# Substitutions in a nanobody against an HPt domain

An asparagine sat on a helix of the target, an HPt domain-containing protein from Oceanospirillaceae, with three residues of the starting nanobody gathered around it. The structures and outcomes described here were all computed, and none was measured.

Target sequence: MIDLDSLNMLKDIMEEEFQPLIELYIRDSDRRFPEMRQALQEGDCESVRMTVHSFKGASSNVCAVELAEQAYSVEKMAIAGDTAHLRGAIDELEQSYLRVRQQLNSLL

Starting nanobody: EVQLVESGGGLVQAGGSLRLSCVASGIISDFNWLAWYRQPPGNERDWVATIGFQLSFYADSVKGRFTVSRDNAKNTLYLQMNSLEPEDTATYYCWDFSNKIWGQGTLVTVSS

Computed backbone of the complex, before any changes:
């Protein structure tokens, strides 16, 4: 799920700033999934799009390349207004995120 | 398939400024991490600055003097270098974390 070579290079560059970056990513990402689900329940696909777009960017910052690609797929669904598939796609994305979160925590 | 080409290097007096550019031949994602490194004469390549999605980090030796930025519409990474010192003399390289490629470098010479 994570490009470990790139992440380790960034860790070396960031030194003490690495742990706060990971902690911020997890904190923000944990909030984003309930936010997306609430927006979807209200029929607000634009808010789903904006939230998953931010999650995609943040996932790239921690070198979670496959997770970011999956987030992009969800973003495209939100752009298209594909509410029929969005709930399931958000659920699958969160399960992938939880695996990345566990892997990131093991590096702290 | 992505190639990086640095430019903007040259000779400048201490205290001066230069702006380096790194142009990519292919499309660079807005979320890709990009960096500037430099190699002083006779020394190893040292990290200078890194930019990702909305985040930037700098080596202590250049903080406050150098600013990294990107223009994704032009597939270009920039390094604005102010208050240059002779110790900043080096060949400057850009690095793309996702494609794992280096540019060929641009020489910056700072005269005292």
């Amino acid at each position: 799920m994570i490009d470990l070579d790139s992440l380790n290079m960034l860790k070396d560059i960031m030194e003490e700033e690495f742990q706060p970056l990971i902690e911020l990513y997890i904190r923000d990402s944990d909030r984003r999934f309930p936010e997306m689900r609430q927006a979807l329940q209200e029929g607000d696909c634009e808010s789903v799009r904006m939230t998953v777009h931010s999650f995609k960017g943040a996932s790239s910052n921690v070198c979670a390349v496959e997770l970011a690609e999956q987030a992009y797929s969800v973003e495209k669904m939100a752009i298209a207004g594909d509410t029929a598939h969005l709930r399931g796609a958000i659920d699958e994305l969160e399960q992938s995120y939880l695996r990345v979160r566990q892997q990131l925590n093991s590096l702290l | 398939e992505v190639q990086l080409v640095e430019s903007g290097g040259g000779l400048v007096q201490a205290g001066g400024s230069l702006r380096l550019s790194c142009v990519a031949s292919g499309i660079i994602s807005d979320f890709n991490w990009l960096a500037w490194y430099r190699q002083p004469p006779g020394n190893e390549r040292d990290w200078v600055a890194t930019i990702g999605f909305q985040l930037s980090f700098y080596a202590d030796s250049v903080k406050g003097r150098f600013t990294v930025s990107r223009d994704n519409a032009k597939n270009t990474l920039y390094l604005q270098m102010n208050s240059l010192e002779p110790e900043d003399t080096a060949t400057y390289y850009c690095w793309d974390f996702s494609n794992k490629i280096w540019g060929q470098g641009t020489l910056v010479t700072v005269s005292s």

Numbering runs sequentially along each chain, without an antibody scheme. That asparagine was the target's Asn61, contacted by the binder's Trp33, Phe53 and Leu55. Every substitution below was made in the binder, and each design was built on and compared with the running best, initially the starting nanobody.

## Design 1: Ser29Asp

Ser29, in CDR1, had no steady contact with the target. Aspartate was predicted to be tolerated, ranking about level, and was not kept. It found no steady partner either, while the binder's Phe53 lost its packing against the target's Gly57.

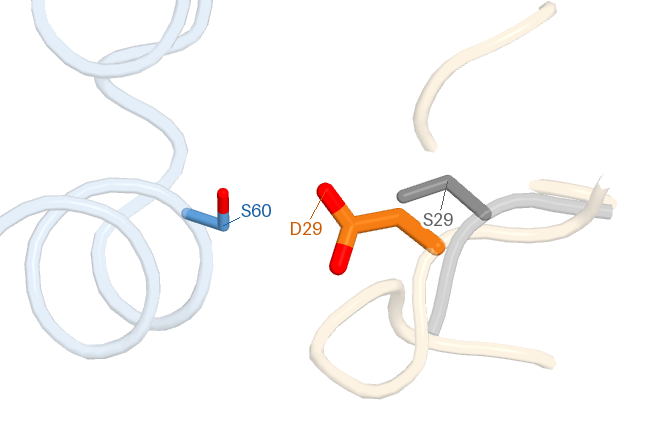
Ser29Asp near the target's Ser60, with the old side chain gray, the new one orange and target residues blue. In every panel, a dashed line is a polar contact in that particular model; the text goes by what most predictions agree on, which may be fewer bonds.

## Design 2: Gly52Arg

Gly52, in CDR2, only grazed the target's Asn61. With arginine, the design ranked far worse. No reliable pose emerged, perhaps because a long side chain could not fit where glycine had none.

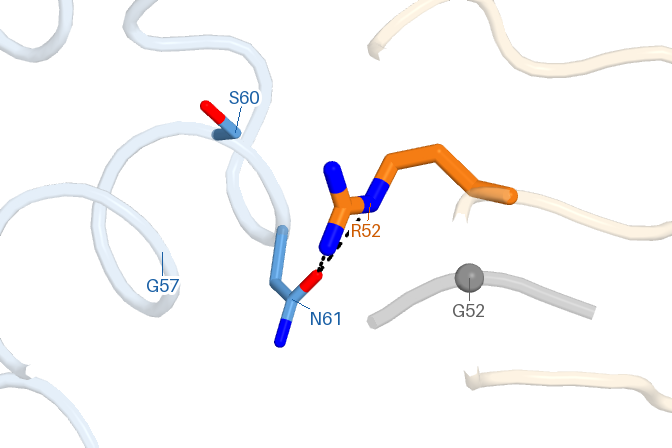
Gly52Arg beside the target's Gly57, Ser60 and Asn61.

## Design 3: Thr50His

Thr50, in CDR2, brushed the target's Leu10 and Ile13. Histidine was predicted to be very damaging. The binder's placement became uncertain; a larger, polar ring may have suited these hydrophobic neighbours poorly.

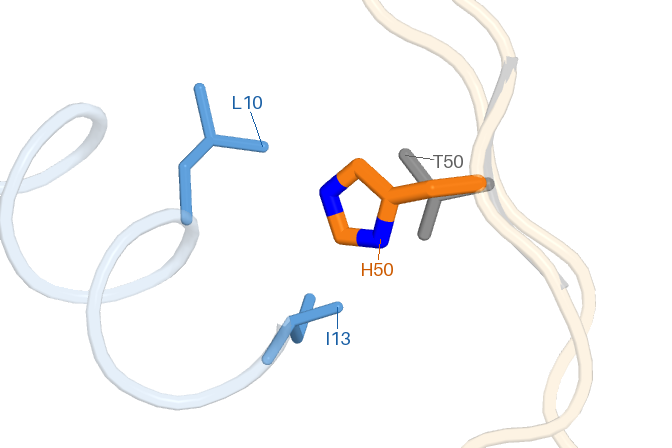
Thr50His, overlaid on the earlier pose, with the target's Leu10 and Ile13.

## Design 4: Gly52Leu

Leucine replaced the glycine at the edge of the target's Asn61. The result was far inferior by the score and had no dependable pose. Since leucine is uncharged, bulk or the loss of glycine's backbone freedom seemed a likelier problem here than charge.

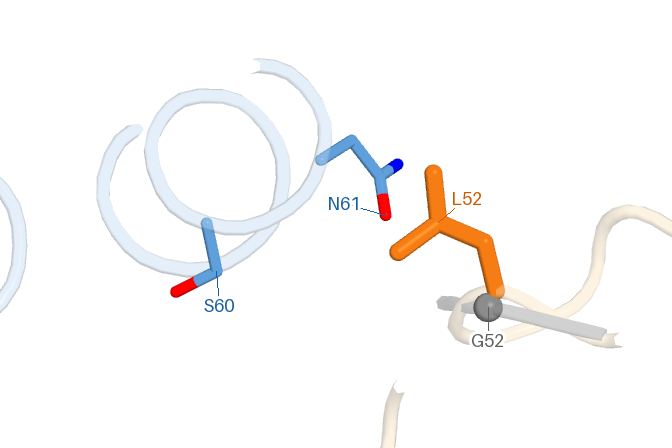
Gly52Leu, overlaid on the earlier pose, with the target's Ser60 and Asn61.

## Design 5: Phe31Lys

Phe31, in CDR1, lay against the target's Lys56 and Ser60. Lysine ranked far worse. The complex could not be modelled with confidence, possibly because the new positive charge was repelled by Lys56.

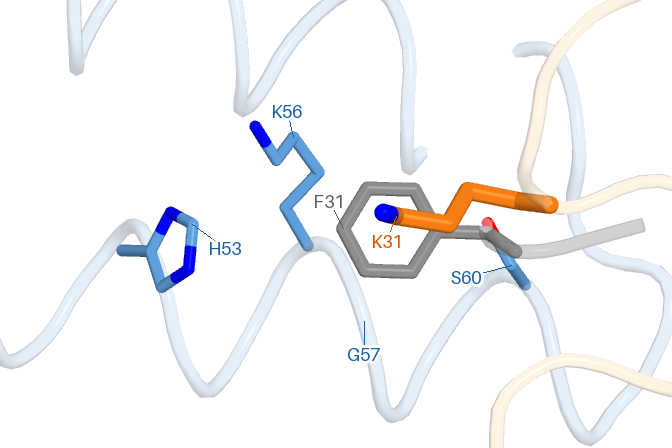
Phe31Lys with the target's His53, Lys56, Gly57 and Ser60.

## Design 6: Gly52Ile + Phe97Tyr

Gly52 skimmed the target's Asn61. Phe97, in CDR3, packed against the target's Ser6, Met9 and Leu10, and its backbone hydrogen-bonded to Ser6. The pair was predicted to be highly damaging, leaving no trustworthy pose. Losing the glycine could have been enough, so the tyrosine's effect remained unknown.

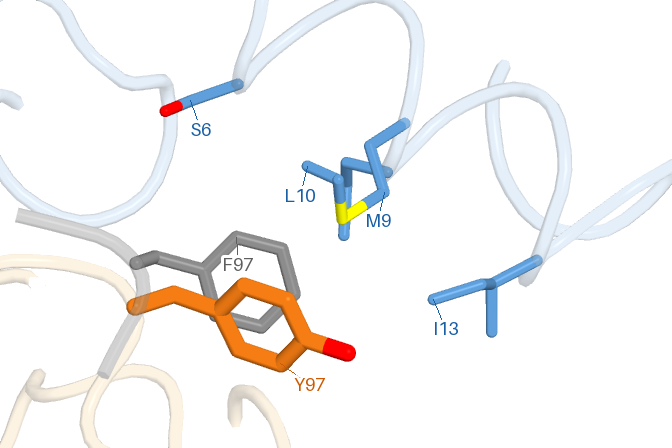
Phe97Tyr with the target's Ser6, Met9, Leu10 and Ile13.

## Design 7: Phe31Tyr + Gly52Gln

Phe31 rested on the target's Lys56 and Ser60, and Gly52 lightly touched its Asn61. This combination ranked worse. Its pose was uncertain, as with the earlier replacements of Gly52, though the two effects could not be separated.

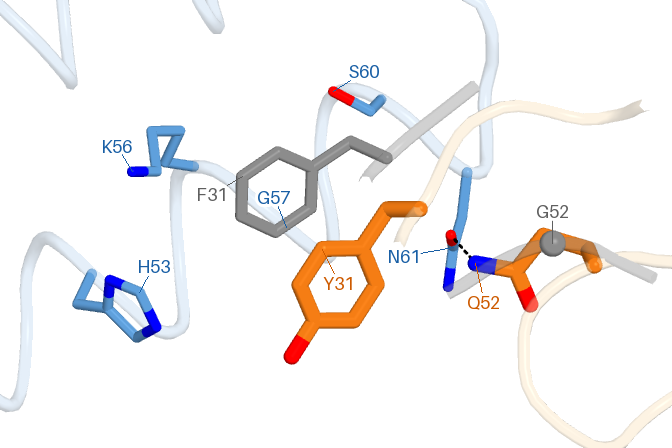
Phe31Tyr + Gly52Gln with the target's Lys56, Gly57, Ser60 and Asn61.

## Design 8: Ser29Asp + Phe31Asp

Ser29 lacked a steady partner, while Phe31 leaned on the target's Lys56 and Ser60. The design was far superior by the score and became the running best.

Both aspartates formed salt bridges with Lys56, and Asp31 also packed against the target's Gly57. Complementing the lysine's charge probably counted for more than covering it with a ring. Ser29Asp had done little alone, but Phe31Asp was never tested alone, so the gain belonged to the pair.

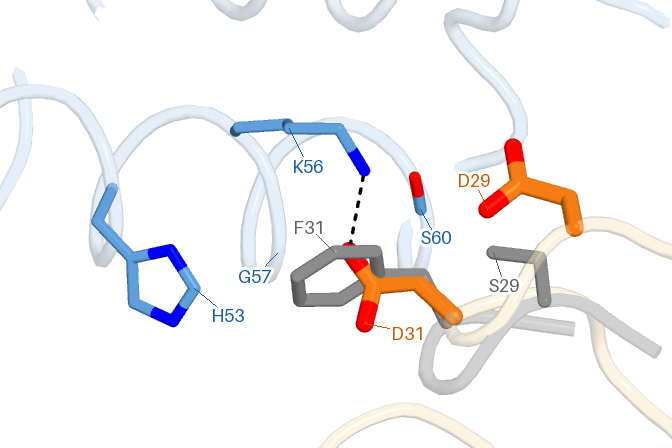
Ser29Asp + Phe31Asp with the target's His53, Lys56, Gly57 and Ser60.

## Design 9: Trp33Asn + Phe53Gln

Trp33, in CDR1, packed against the target's Leu10, Met14 and Asn61 and hydrogen-bonded to the Asn61 backbone. Phe53, in CDR2, covered the target's Gly57, and its backbone hydrogen-bonded to Asn61. Together the substitutions ranked far worse. No convincing pose remained, plausibly because two small amides could not replace so much aromatic surface.

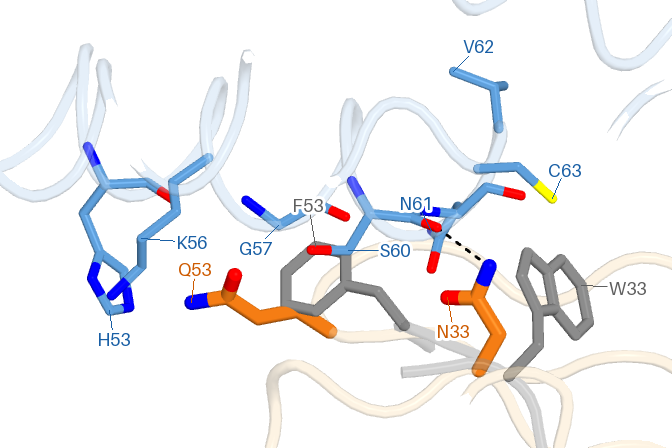
Trp33Asn + Phe53Gln with the target's Gly57, Ser60 and Asn61.

## Design 10: Phe97Leu

Phe97 sat against the target's Ser6, Met9 and Leu10, with a backbone hydrogen bond to Ser6. Leucine was inferior by the score. It kept all three packing partners but lost the hydrogen bond, suggesting that the ring helped position the loop.

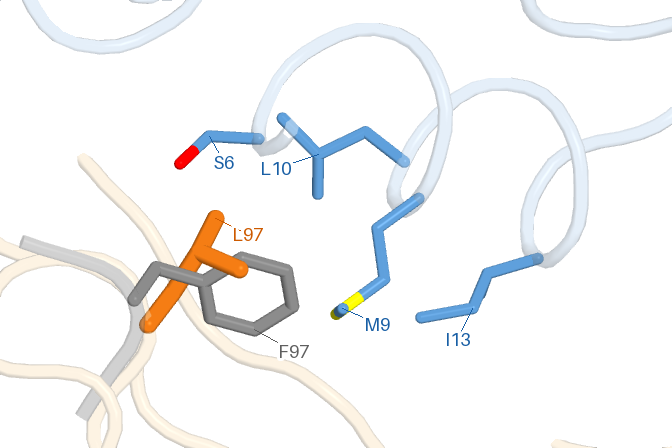
Phe97Leu with the target's Ser6, Met9, Leu10 and Ile13.

## Design 11: Phe53Tyr

The binder's Phe53 lay over the target's Gly57 and made a backbone hydrogen bond to its Asn61. Tyrosine was predicted to be advantageous and joined both aspartates in the running best. It made the same contacts, which therefore did not explain the gain.

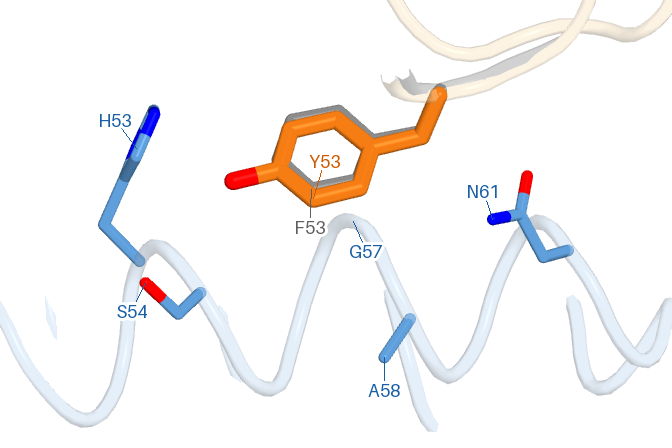
Phe53Tyr with the target's His53, Ser54, Gly57, Ala58 and Asn61.

## Design 12: Trp33Tyr

Trp33 spanned the target's Leu10, Met14 and Asn61, hydrogen-bonding to the backbone of the last. The tyrosine version ranked far worse. It preserved that bond and the packing against Leu10 and Asn61, but no longer reached Met14. Tryptophan's larger double ring was probably needed to cover the whole patch.

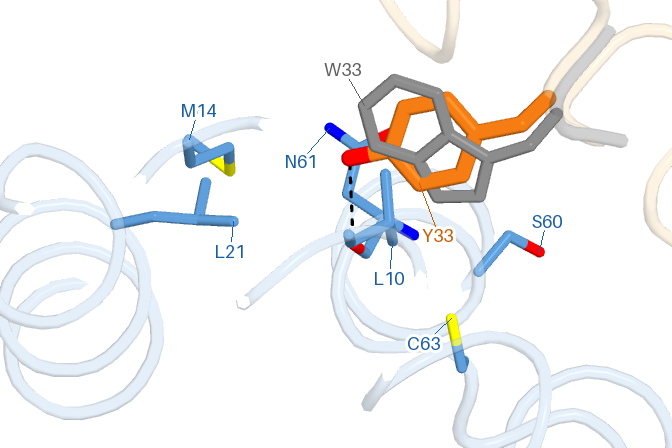
Trp33Tyr with the target's Leu10, Met14 and Asn61.

## Design 13: Asp31Trp

Asp31 formed a salt bridge with the target's Lys56 and touched its Gly57. Tryptophan was predicted to be severely damaging. It packed against the target's His53, Lys56, Gly57 and Ser60, but both salt bridges disappeared, including the one from the binder's Asp29. Broader contact apparently could not make up for lost charge pairing.

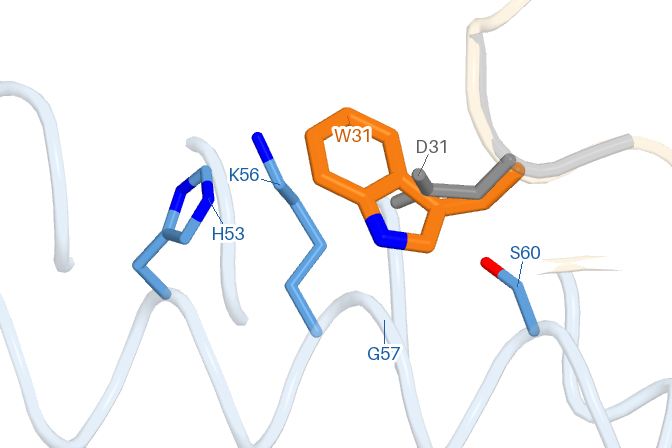
Asp31Trp with the target's His53, Lys56, Gly57 and Ser60.

## Design 14: Thr50Ile + Tyr53Asn

Thr50 made slight contact with the target's Ile13, while Tyr53 packed against its Gly57 and bonded through the backbone to its Asn61. The design was far inferior by the score.

The binder's Ile50 and Phe57 now packed against Ile13, but Asn53 had no steady contact. Also gone were the salt bridge from Asp31 to the target's Lys56, the packing of Trp95 against its Met9, and the backbone bond from Phe97 to its Ser6. Such scattered losses suggested that the binder had shifted, and either substitution could have contributed.

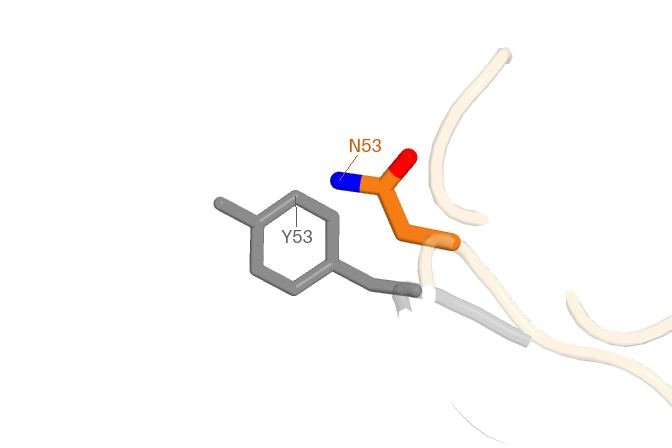
Tyr53Asn, with the earlier binder overlaid on the new pose and no target residue close enough to draw.

## Design 15: Gly52Glu + Tyr53Leu

Gly52 bordered the target's Asn61, and Tyr53 contacted both that residue and the target's Gly57. Changing both ranked far worse, with no credible pose. Crowding at position 52, loss of the flat ring, or both may have been responsible.

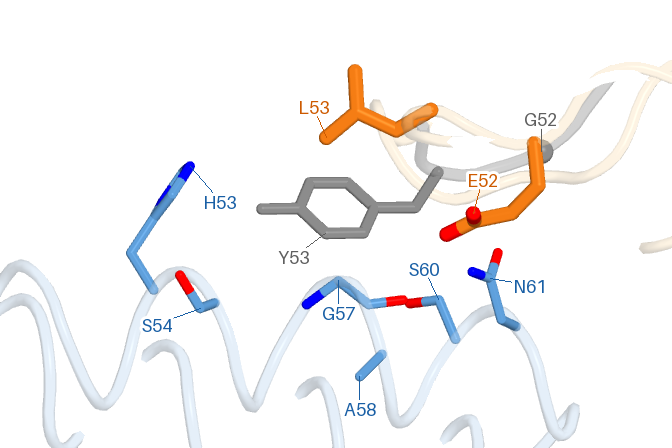
Gly52Glu + Tyr53Leu, overlaid on the earlier pose, with the target's Gly57, Ser60 and Asn61.

## Design 16: Thr50Glu + Gly52Asp

Thr50 and Gly52 just reached the target's Ile13 and Asn61, respectively. The two acids were predicted to be very damaging, and the pose was unresolved. Unlike the CDR1 aspartates, they had no obvious positive partner, and losing the glycine may again have sufficed.

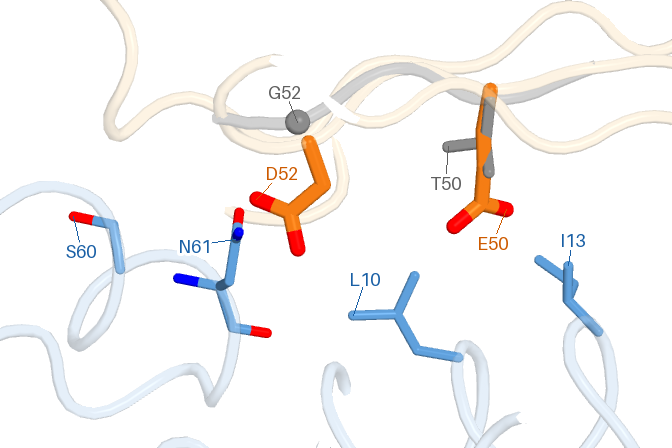
Thr50Glu + Gly52Asp, overlaid on the earlier pose, with the target's Leu10, Ile13, Ser60 and Asn61.

## Design 17: Ser56Thr + Ser98Leu

Neither Ser56, in CDR2, nor Ser98, in CDR3, had a steady target contact. The design ranked better, and both substitutions were kept. Leu98 packed against the target's Val65, while Thr56 still had no steady partner. The added hydrophobic contact was a plausible reason, although neither substitution was tested alone.

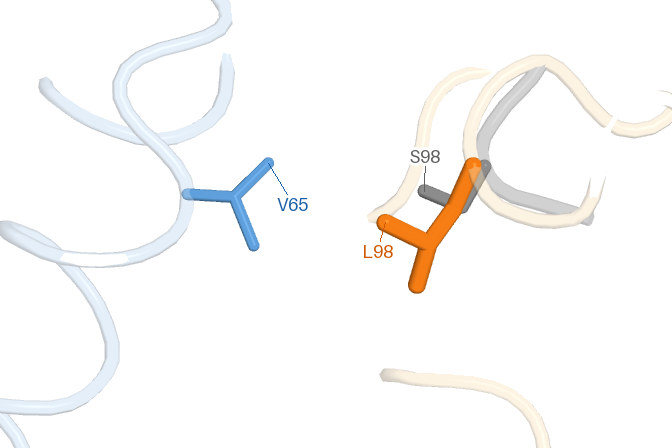
Ser98Leu with the target's Val65.

## What this target wants from a binder

Design 17 was the overall best, carrying Ser29Asp + Phe31Asp + Phe53Tyr + Ser56Thr + Ser98Leu. It ranked far better than the start, and its predicted interface was confident.

Final nanobody: EVQLVESGGGLVQAGGSLRLSCVASGIIDDDNWLAWYRQPPGNERDWVATIGYQLTFYADSVKGRFTVSRDNAKNTLYLQMNSLEPEDTATYYCWDFLNKIWGQGTLVTVSS

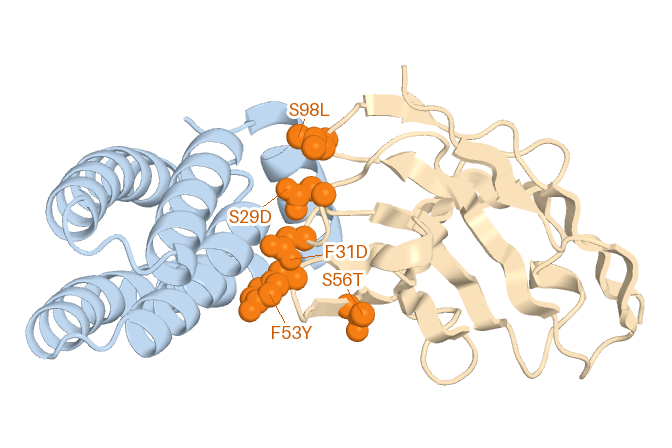
The final complex, with the target pale blue, the binder pale orange and side chains that differ from the start as orange spheres.

The predictions favored aspartates at binder positions 29 and 31, paired with the target's Lys56. They also favored aromatic rings: tryptophan at 33 across the target's Leu10, Met14 and Asn61, tyrosine at 53 over its Gly57, and phenylalanine at 97 against its Ser6, Met9 and Leu10. Leucine at 98, introduced alongside Thr56, extended the interface to the target's Val65.

Other contacts came from binder residues that were never varied. Trp47 met the target's Ile13, Phe57 its Met14 and Glu17, and Trp95 its Met9, while Lys100 formed a salt bridge with its Asp3 and a hydrogen bond to its Ser6.

The predictions disfavored lysine or tryptophan at binder position 31 and smaller side chains at 33 and 97. Every design that replaced Gly52 or Thr50 also ranked worse, though often with a second substitution present. Both residues hardly touched the target, yet the predictions favored leaving them alone.